Engineer: The target is an Ig-like domain-containing protein: MAKTAKQRKRSMAGFVGANGGTPLAPENSAAPEVTGTAQVGEELTASAGTWTGRPAPSLSYQWNRDGEPISGATANTYEPIEDDVGSPLTVTVTAANWSGTAAETSDPTANVAAAA

The starting nanobody, numbered sequentially along its chain, is: QVQLVESGGGLVQPGGSLRLSCAASGSTYHLLASGWYRQAPGKQRELVAHIITNGIAPYADSVKGRFTISRDNAKNTVYLQMNSLKPEDTAVYYCNEMRYKILNVSSGRFEIYDSWGQGTQVTVSS

Predicted starting complex, target first:
């Protein structure tokens, strides 16, 4: 039973792609990563990971506190707040193009520390 | 387990409008994206529009300017407003949702699910 379900919208079978490539749904080949110090007041940065797709997919971000989405935290950066203290953070990156969507979640940070 | 129910299809004259709805129920998984696809007889299923939770809404070139996707998060429902309909828009329209759940934060285990409705017929004909 799959623990991570990869979304597969299209395959190359049955297509004749000639004019700049066959449309391809997004696929991840390297996961997103979070860098920075997991501490209130310190900025974290999400790398998007590596995505294929044709046309090149649009990317979006959702930060999670202890596995639950943080409302409004949709930039590629996030500054932890007091409510984050004691929780690990992750980021989920969604890739979308005309052929489909896919998503991948980062490994967790350390538990967020209080402000220095 | 998300259940998706489409409604709002039907028969309409060229130039007319329809509004499709897709209501989602029964899920503890968090939404990432909603979308509409369509499949005409003898054709492969094709994307019509997406809407991502941050509001970005890409459209297929064939429907830009005529179709609008939107989402009411309080009702857990995605809509497709279809204006200036053409015979070429005739198809079964399916809604799709992508959702996630982080199963174990310490290990980083997560699931991403792709859910589909059963479809609603849109026929554009004189």
């Amino acid at each position: 039973m799959a623990k991570t379900a990869k979304q597969r919208k299209r395959s190359m079978a049955g297509f004749v792609g000639a004019n700049g490539g066959t449309p391809l749904a997004p696929e991840n080949s390297a996961a997103p990563e979070v860098t920075g110090t997991a501490q209130v007041g310190e900025e974290l940065t999400a790398s998007a990971g590596t995505w294929t797709g044709r046309p090149a997919p649009s990317l979006s971000y959702q930060w999670n506190r202890d596995g639950e989405p943080i409302s409004g935290a949709t930039a590629n950066t996030y500054e932890p707040i007091e409510d984050d203290v004691g929780s690990p953070l992750t980021v989920t990156v969604t890739a979308a193009n005309w052929s489909g969507t896919a998503a991948e979640t980062s490994d967790p940070t350390a538990n967020v520390a209080a402000a220095a | 387990q998300v259940q998706l129910v489409e409604s709002g299809g039907g028969l309409v004259q060229p130039g007319g409008s329809l509004r499709l709805s897709c209501a989602a129920s029964g899920s503890t998984y968090h939404l990432l994206a909603s979308g509409w696809y369509r499949q005409a007889p003898g054709k492969q299923r094709e994307l019509v529009a997406h809407i991502i939770t941050n509001g970005i809404a890409p459209y297929a070139d064939s429907v830009k300017g005529r179709f609008t996707i939107s989402r009411d998060n309080a009702k857990n429902t995605v809509y497709l407003q279809m204006n200036s309909l053409k015979p070429e828009d005739t198809a079964v329209y399916y809604c799709n949702e992508m959702r996630y759940k982080i199963l174990n934060v310490s290990s980083g285990r997560f699931e991403i699910y792709d859910s589909w409705g059963q479809g609603t017929q849109v026929t554009v004909s004189s």

Analyst: All structures and binding changes discussed here are computed predictions rather than measurements.

Engineer: The binder's Gly108, in CDR3, has no steady target contact. Does Gly108Leu enhance binding?

Analyst: No, predicted binding is greatly diminished, and no reliable pose emerges. The loop may need glycine's flexibility or small size. The starting design remains the template on which changes are made.

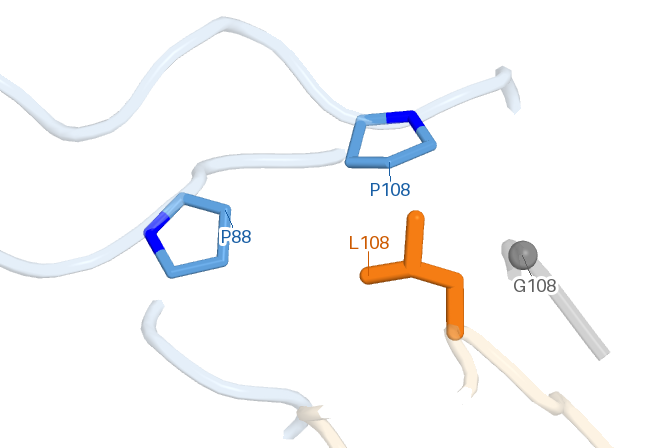
Gly108Leu near target Pro88 and Pro108, with the old side chain gray, the new one orange and target residues blue. Here and below, any dashes link polar atoms that lie close in one sampled model; only those that persist from model to model count as bonds in the text.

Engineer: Binder Ile52 in CDR2 rests against target Ala96, while Tyr100 in CDR3 touches and hydrogen-bonds to target Asn64. What does Ile52Leu with Tyr100Leu do to affinity?

Analyst: It sharply reduces predicted affinity and leaves the pose uncertain. Leucine cannot supply tyrosine's side-chain hydrogen bond, a plausible cause, though this variant doesn't separate the changes.

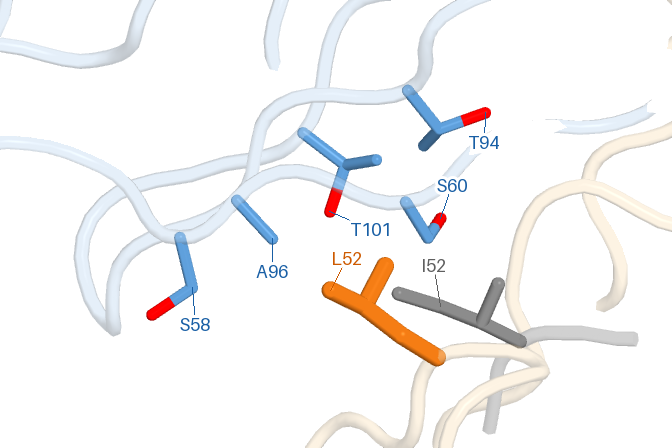
Ile52Leu near target Ser58, Ser60 and Ala96.

Engineer: Binder Phe110 in CDR3 lies against target Glu104 and Thr105. What does Phe110Val, with Tyr100Val at the Asn64 contact, do to the strength of the complex?

Analyst: It greatly weakens the modelled complex, with no dependable pose. Short valines probably cannot fill the space that the aromatic rings occupy against the target's strands.

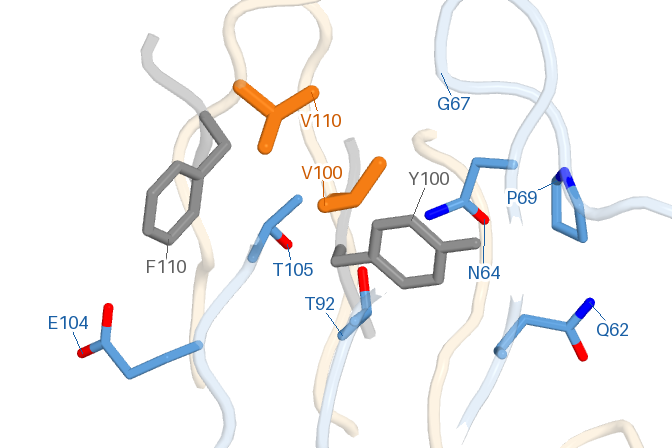
Tyr100Val and Phe110Val near target Asn64, Glu104 and Thr105.

Engineer: Binder Ser106 in CDR3 only grazes target Pro108. Is binding enhanced by Ser106Asn?

Analyst: Yes, predicted binding is enhanced, and this variant becomes the template. The pose shifts, but asparagine still only grazes Pro108, so the contacts don't explain the gain.

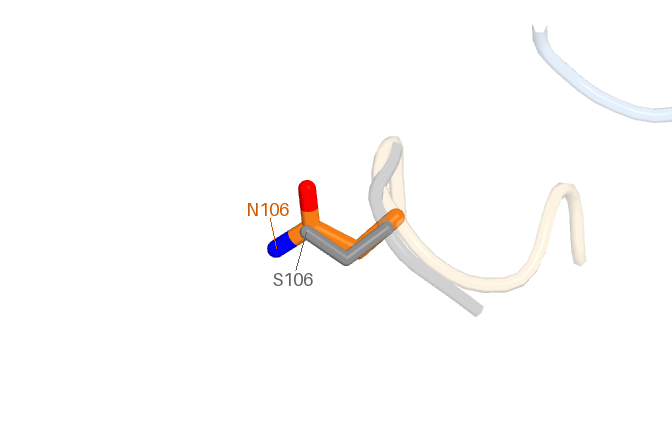
Ser106Asn, with no target residue close enough to be drawn.

Engineer: Binder His30 in CDR1 hydrogen-bonds to target Glu68 and touches Pro69. How does affinity respond to His30Tyr, together with Asn106Gly beside target Pro108?

Analyst: Predicted affinity falls, so the template stays. Tyr30 keeps histidine's contacts and Gly106 brushes target Met1 and Pro108, but binder Met98 loses target Ala103. Glycine may loosen CDR3, although either change could be responsible.

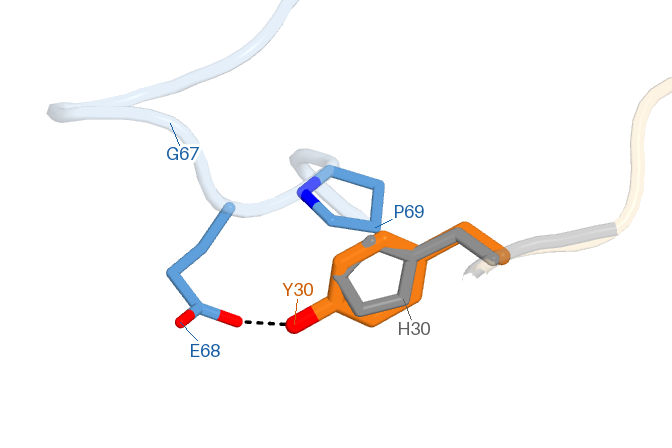
His30Tyr near target Gly67, Glu68 and Pro69.

Engineer: Binder Thr53 in CDR2 makes no lasting target contact. What does Thr53Ile do to the complex?

Analyst: It strengthens the modelled complex and joins the template. The pose shifts, and Ile53 meets target Thr74 while its backbone hydrogen-bonds to target Ser60. Binder Ile52 also reaches Ser60, and binder Asn54 hydrogen-bonds to the Thr74 backbone. The larger, nonpolar side chain seems to settle CDR2 against the target.

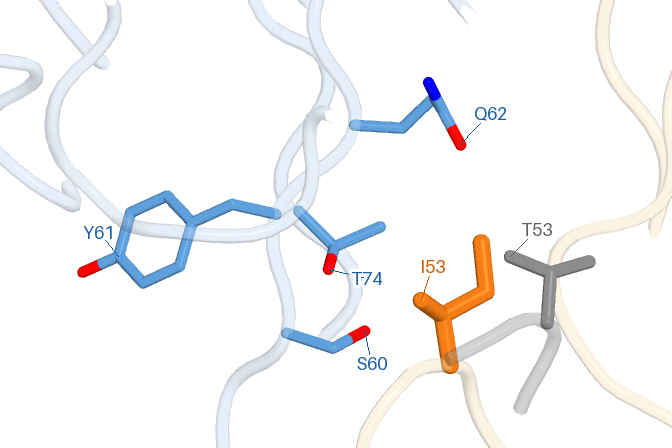
Thr53Ile near target Ser60, Gln62 and Thr74.

Engineer: Binder Val105 in CDR3 sits against target loop residues Asp66 and Pro88. Does Val105Ile enhance binding?

Analyst: No, predicted binding is greatly diminished, so valine stays. Isoleucine keeps those contacts and adds target Pro108, but the pose moves. Its extra bulk may push the binder out of a better fit.

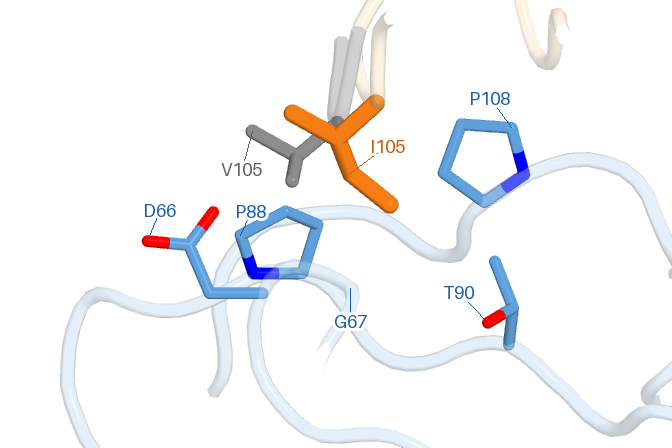
Val105Ile near target Asp66, Pro88 and Pro108.

Engineer: In the binder's CDR2, Ile52 touches target Ser60 and Ala96, and Pro58 touches target Trp98. What do Ile52Leu and Pro58Gln do to affinity?

Analyst: They raise predicted affinity, and both enter the template. Leu52 keeps isoleucine's partners and adds target Ser58, to which Gln58 hydrogen-bonds. Binder Ile53 and Asn54 leave target Thr74, with Asn54 now touching target Ser60 and hydrogen-bonding to the Leu59 backbone. CDR2 appears to fit this serine-bearing strand better, though neither change earns the credit alone. Since Leu52 is tolerated here, Tyr100Leu looks the likelier cause of the earlier loss.

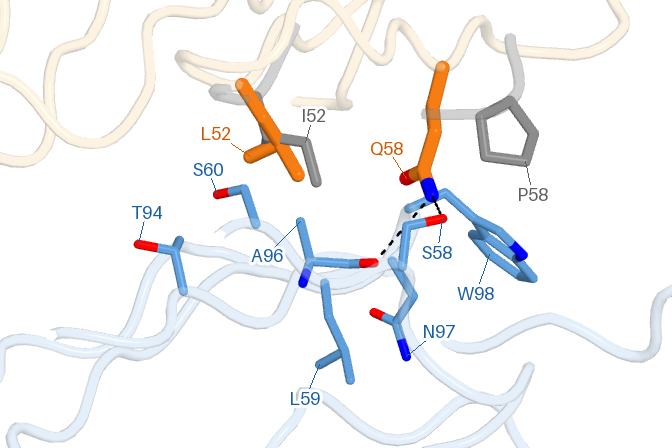
Ile52Leu and Pro58Gln near target Ser58, Ser60, Ala96 and Trp98.

Engineer: Binder Ala33 in CDR1 has no steady contact, and Phe110 still covers target Glu104 and Thr105. What do Ala33Glu and Phe110Leu do to the strength of the complex?

Analyst: Nothing notable is predicted, and neither is kept. Glu33 forms a salt bridge with target Arg10 and touches and hydrogen-bonds to target Thr101, while Leu110 holds only Glu104. Other contacts rearrange, and binder Gln58 loses its hydrogen bond. The gains and losses may cancel.

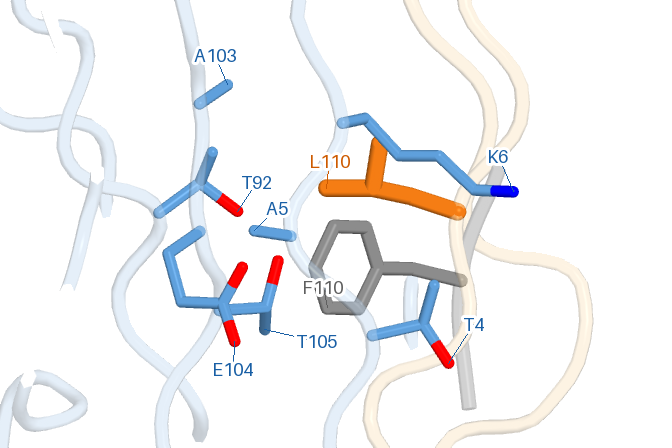
Phe110Leu, in the variant with Ala33Glu, near target Glu104 and Thr105.

Engineer: Does Phe110Leu alone, at that same Glu104 and Thr105 patch, enhance binding?

Analyst: No, predicted binding is essentially unaltered, and the template stands. Leu110 keeps only Glu104, while binder Leu32 and Met98 lose target Thr92 and Ala102, respectively. Leucine apparently provides enough nonpolar bulk here. The comparison also suggests that Ala33Glu adds little despite its salt bridge.

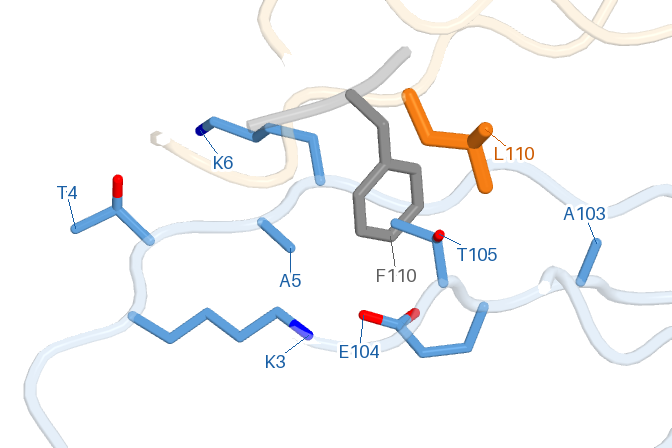
Phe110Leu near target Ala103, Glu104 and Thr105.

Engineer: Binder Tyr29 in CDR1 has no regular target partner. What happens to affinity when Tyr29Leu accompanies Phe110Leu?

Analyst: Predicted affinity drops steeply. Leu29 has no partner either, and Leu110 touches target Lys6, Glu104 and Thr105. Binder Leu32 trades target Thr92 for Ala103, Met98 loses target Ala102, and Tyr100 stops pressing against target Asn64. As Phe110Leu alone is neutral, Tyr29Leu seems costly in this pairing, perhaps by altering support for the loops.

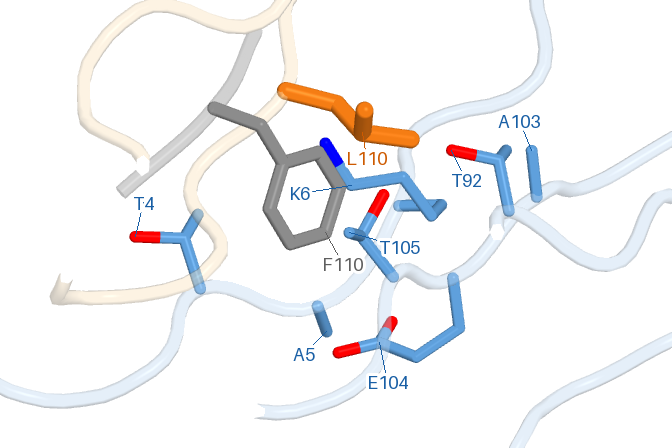
Phe110Leu, in the variant with Tyr29Leu, near target Lys6, Glu104 and Thr105.

Engineer: Binder Asn106 just brushes target Pro108. What does Asn106Asp with Phe110Leu do to the complex?

Analyst: Its computed strength stays about the same, so neither is adopted. Both positions keep their partners, and the new charge is probably tolerated because it lies at the rim. Binder Leu32, Leu52 and Tyr100 lose their packing against target Thr92, Ala96 and Asn64, respectively. Losing that Tyr100 packing therefore can't by itself explain the previous variant's drop.

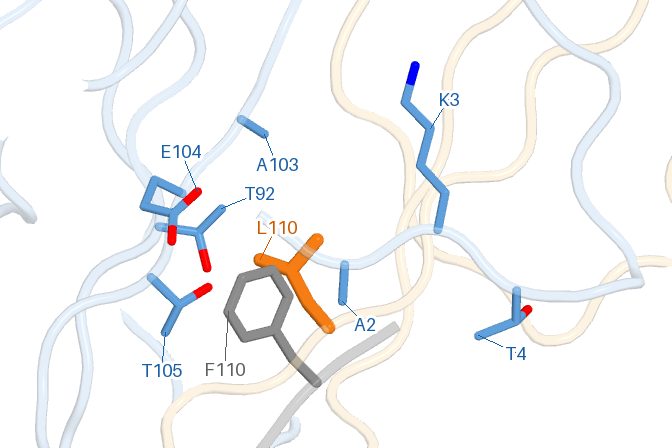
Phe110Leu, in the variant with Asn106Asp, near target Glu104 and Thr105.

Engineer: Binder Ile53 now rests on target Gln62, and Val105 on target Asp66 and Pro88. Is binding enhanced by Ile53Thr with Val105Ile?

Analyst: No, predicted binding is greatly diminished, without a trustworthy pose. The variant undoes a favorable change and repeats an unfavorable one, so both probably contribute.

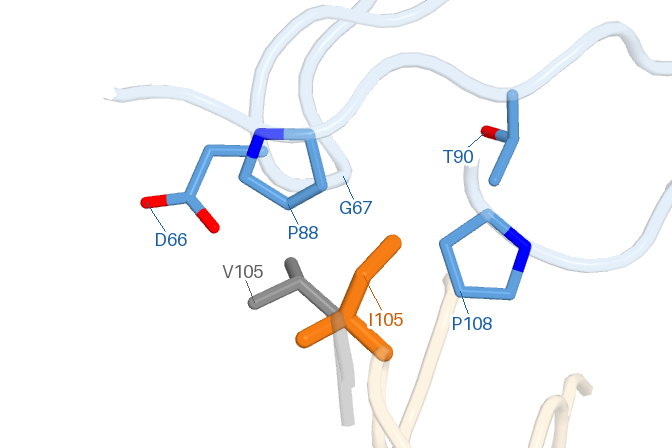
Val105Ile, in the variant with Ile53Thr, near target Asp66, Pro88 and Pro108.

Engineer: Binder Leu52 touches target Ser58, Ser60 and Ala96, and binder Gln58 hydrogen-bonds to that Ser58. What do Leu52Gly and Gln58Arg do to affinity?

Analyst: They severely reduce predicted affinity, and the binder cannot be placed reliably. Glycine removes the side chain spanning those strands, and arginine may be too long for glutamine's site. Either could account for the loss.

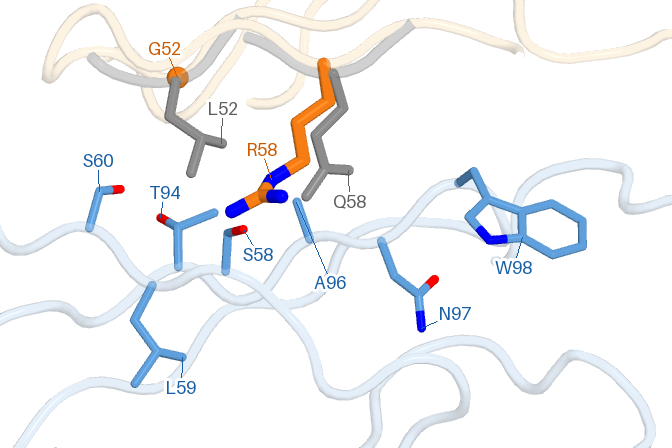
Leu52Gly and Gln58Arg laid onto the template's pose, near target Ser58, Ser60 and Ala96.

Engineer: Binder Asp114 in CDR3 scarcely reaches target Arg8, and binder Tyr29 still lacks a partner. What do Tyr29Leu and Asp114Arg do to the strength of the complex?

Analyst: They strengthen it in the predictions, and both are kept. Arg114 hydrogen-bonds to the backbone and side chain of target Thr101, binder Phe110 gains target Ala103, and Leu29 makes no steady contact. Arginine's reach and hydrogen-bond donors plausibly suit this strand, but no variant isolates that change.

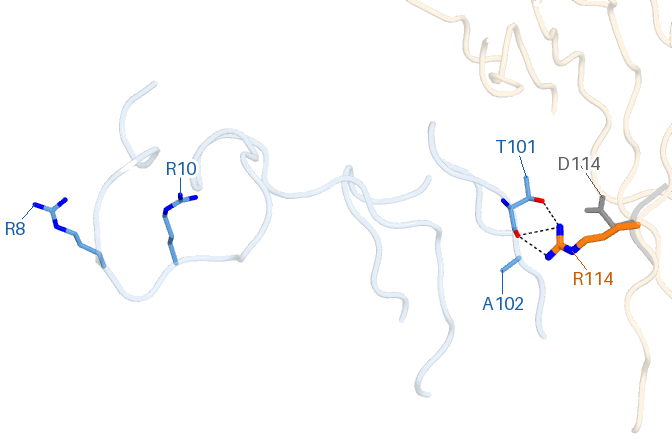
Asp114Arg near target Arg8, Arg10 and Thr101.

Engineer: Which design is best overall?

Analyst: That variant, which carries Tyr29Leu, Ile52Leu, Thr53Ile, Pro58Gln, Ser106Asn and Asp114Arg. It is predicted to bind far better than the start, with a confidently modelled interface.

Its sequence is: QVQLVESGGGLVQPGGSLRLSCAASGSTLHLLASGWYRQAPGKQRELVAHILINGIAQYADSVKGRFTISRDNAKNTVYLQMNSLKPEDTAVYYCNEMRYKILNVNSGRFEIYRSWGQGTQVTVSS

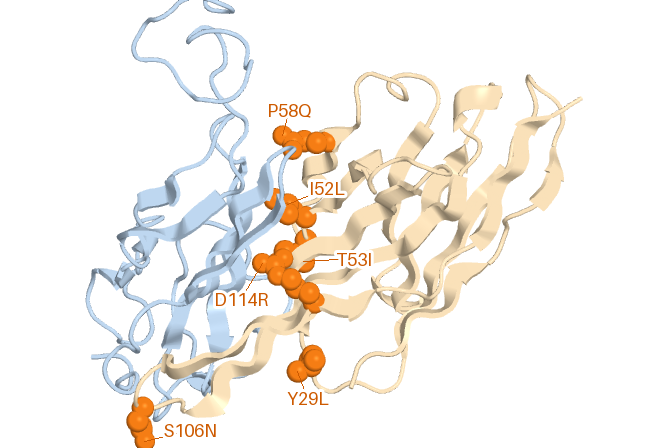
The whole final complex, with the target pale blue, the binder pale orange and side chains that differ from the start as orange spheres.

Engineer: What does this target want from a binder?

Analyst: The predictions favor nonpolar side chains laid across its strands, supported by hydrogen bonds. In CDR2, that means Leu52 against target Ser58, Ser60 and Ala96, Ile53 against Gln62, and polar Asn54 bonding to the Leu59 backbone. The role of binder Gln58 is less clear, since its hydrogen bond is absent from the final interface.

In CDR3, they favor Tyr100 bonding to target Asn64, compact Val105 against Asp66 and Pro88, phenylalanine at 110 over Ala103 to Thr105, and a long donor, Arg114, at Thr101. Leucine can serve at 110, but fares badly alongside Tyr29Leu. Binder His30, Leu32, Leu47, Met98 and Ile102 supply contacts at both start and finish.

The predictions argue against extra bulk at binder positions 105 and 108, and against variants that shrink Tyr100 or strip the side chain from position 52. Added contacts, even a salt bridge, seem to help only when the surrounding fit holds.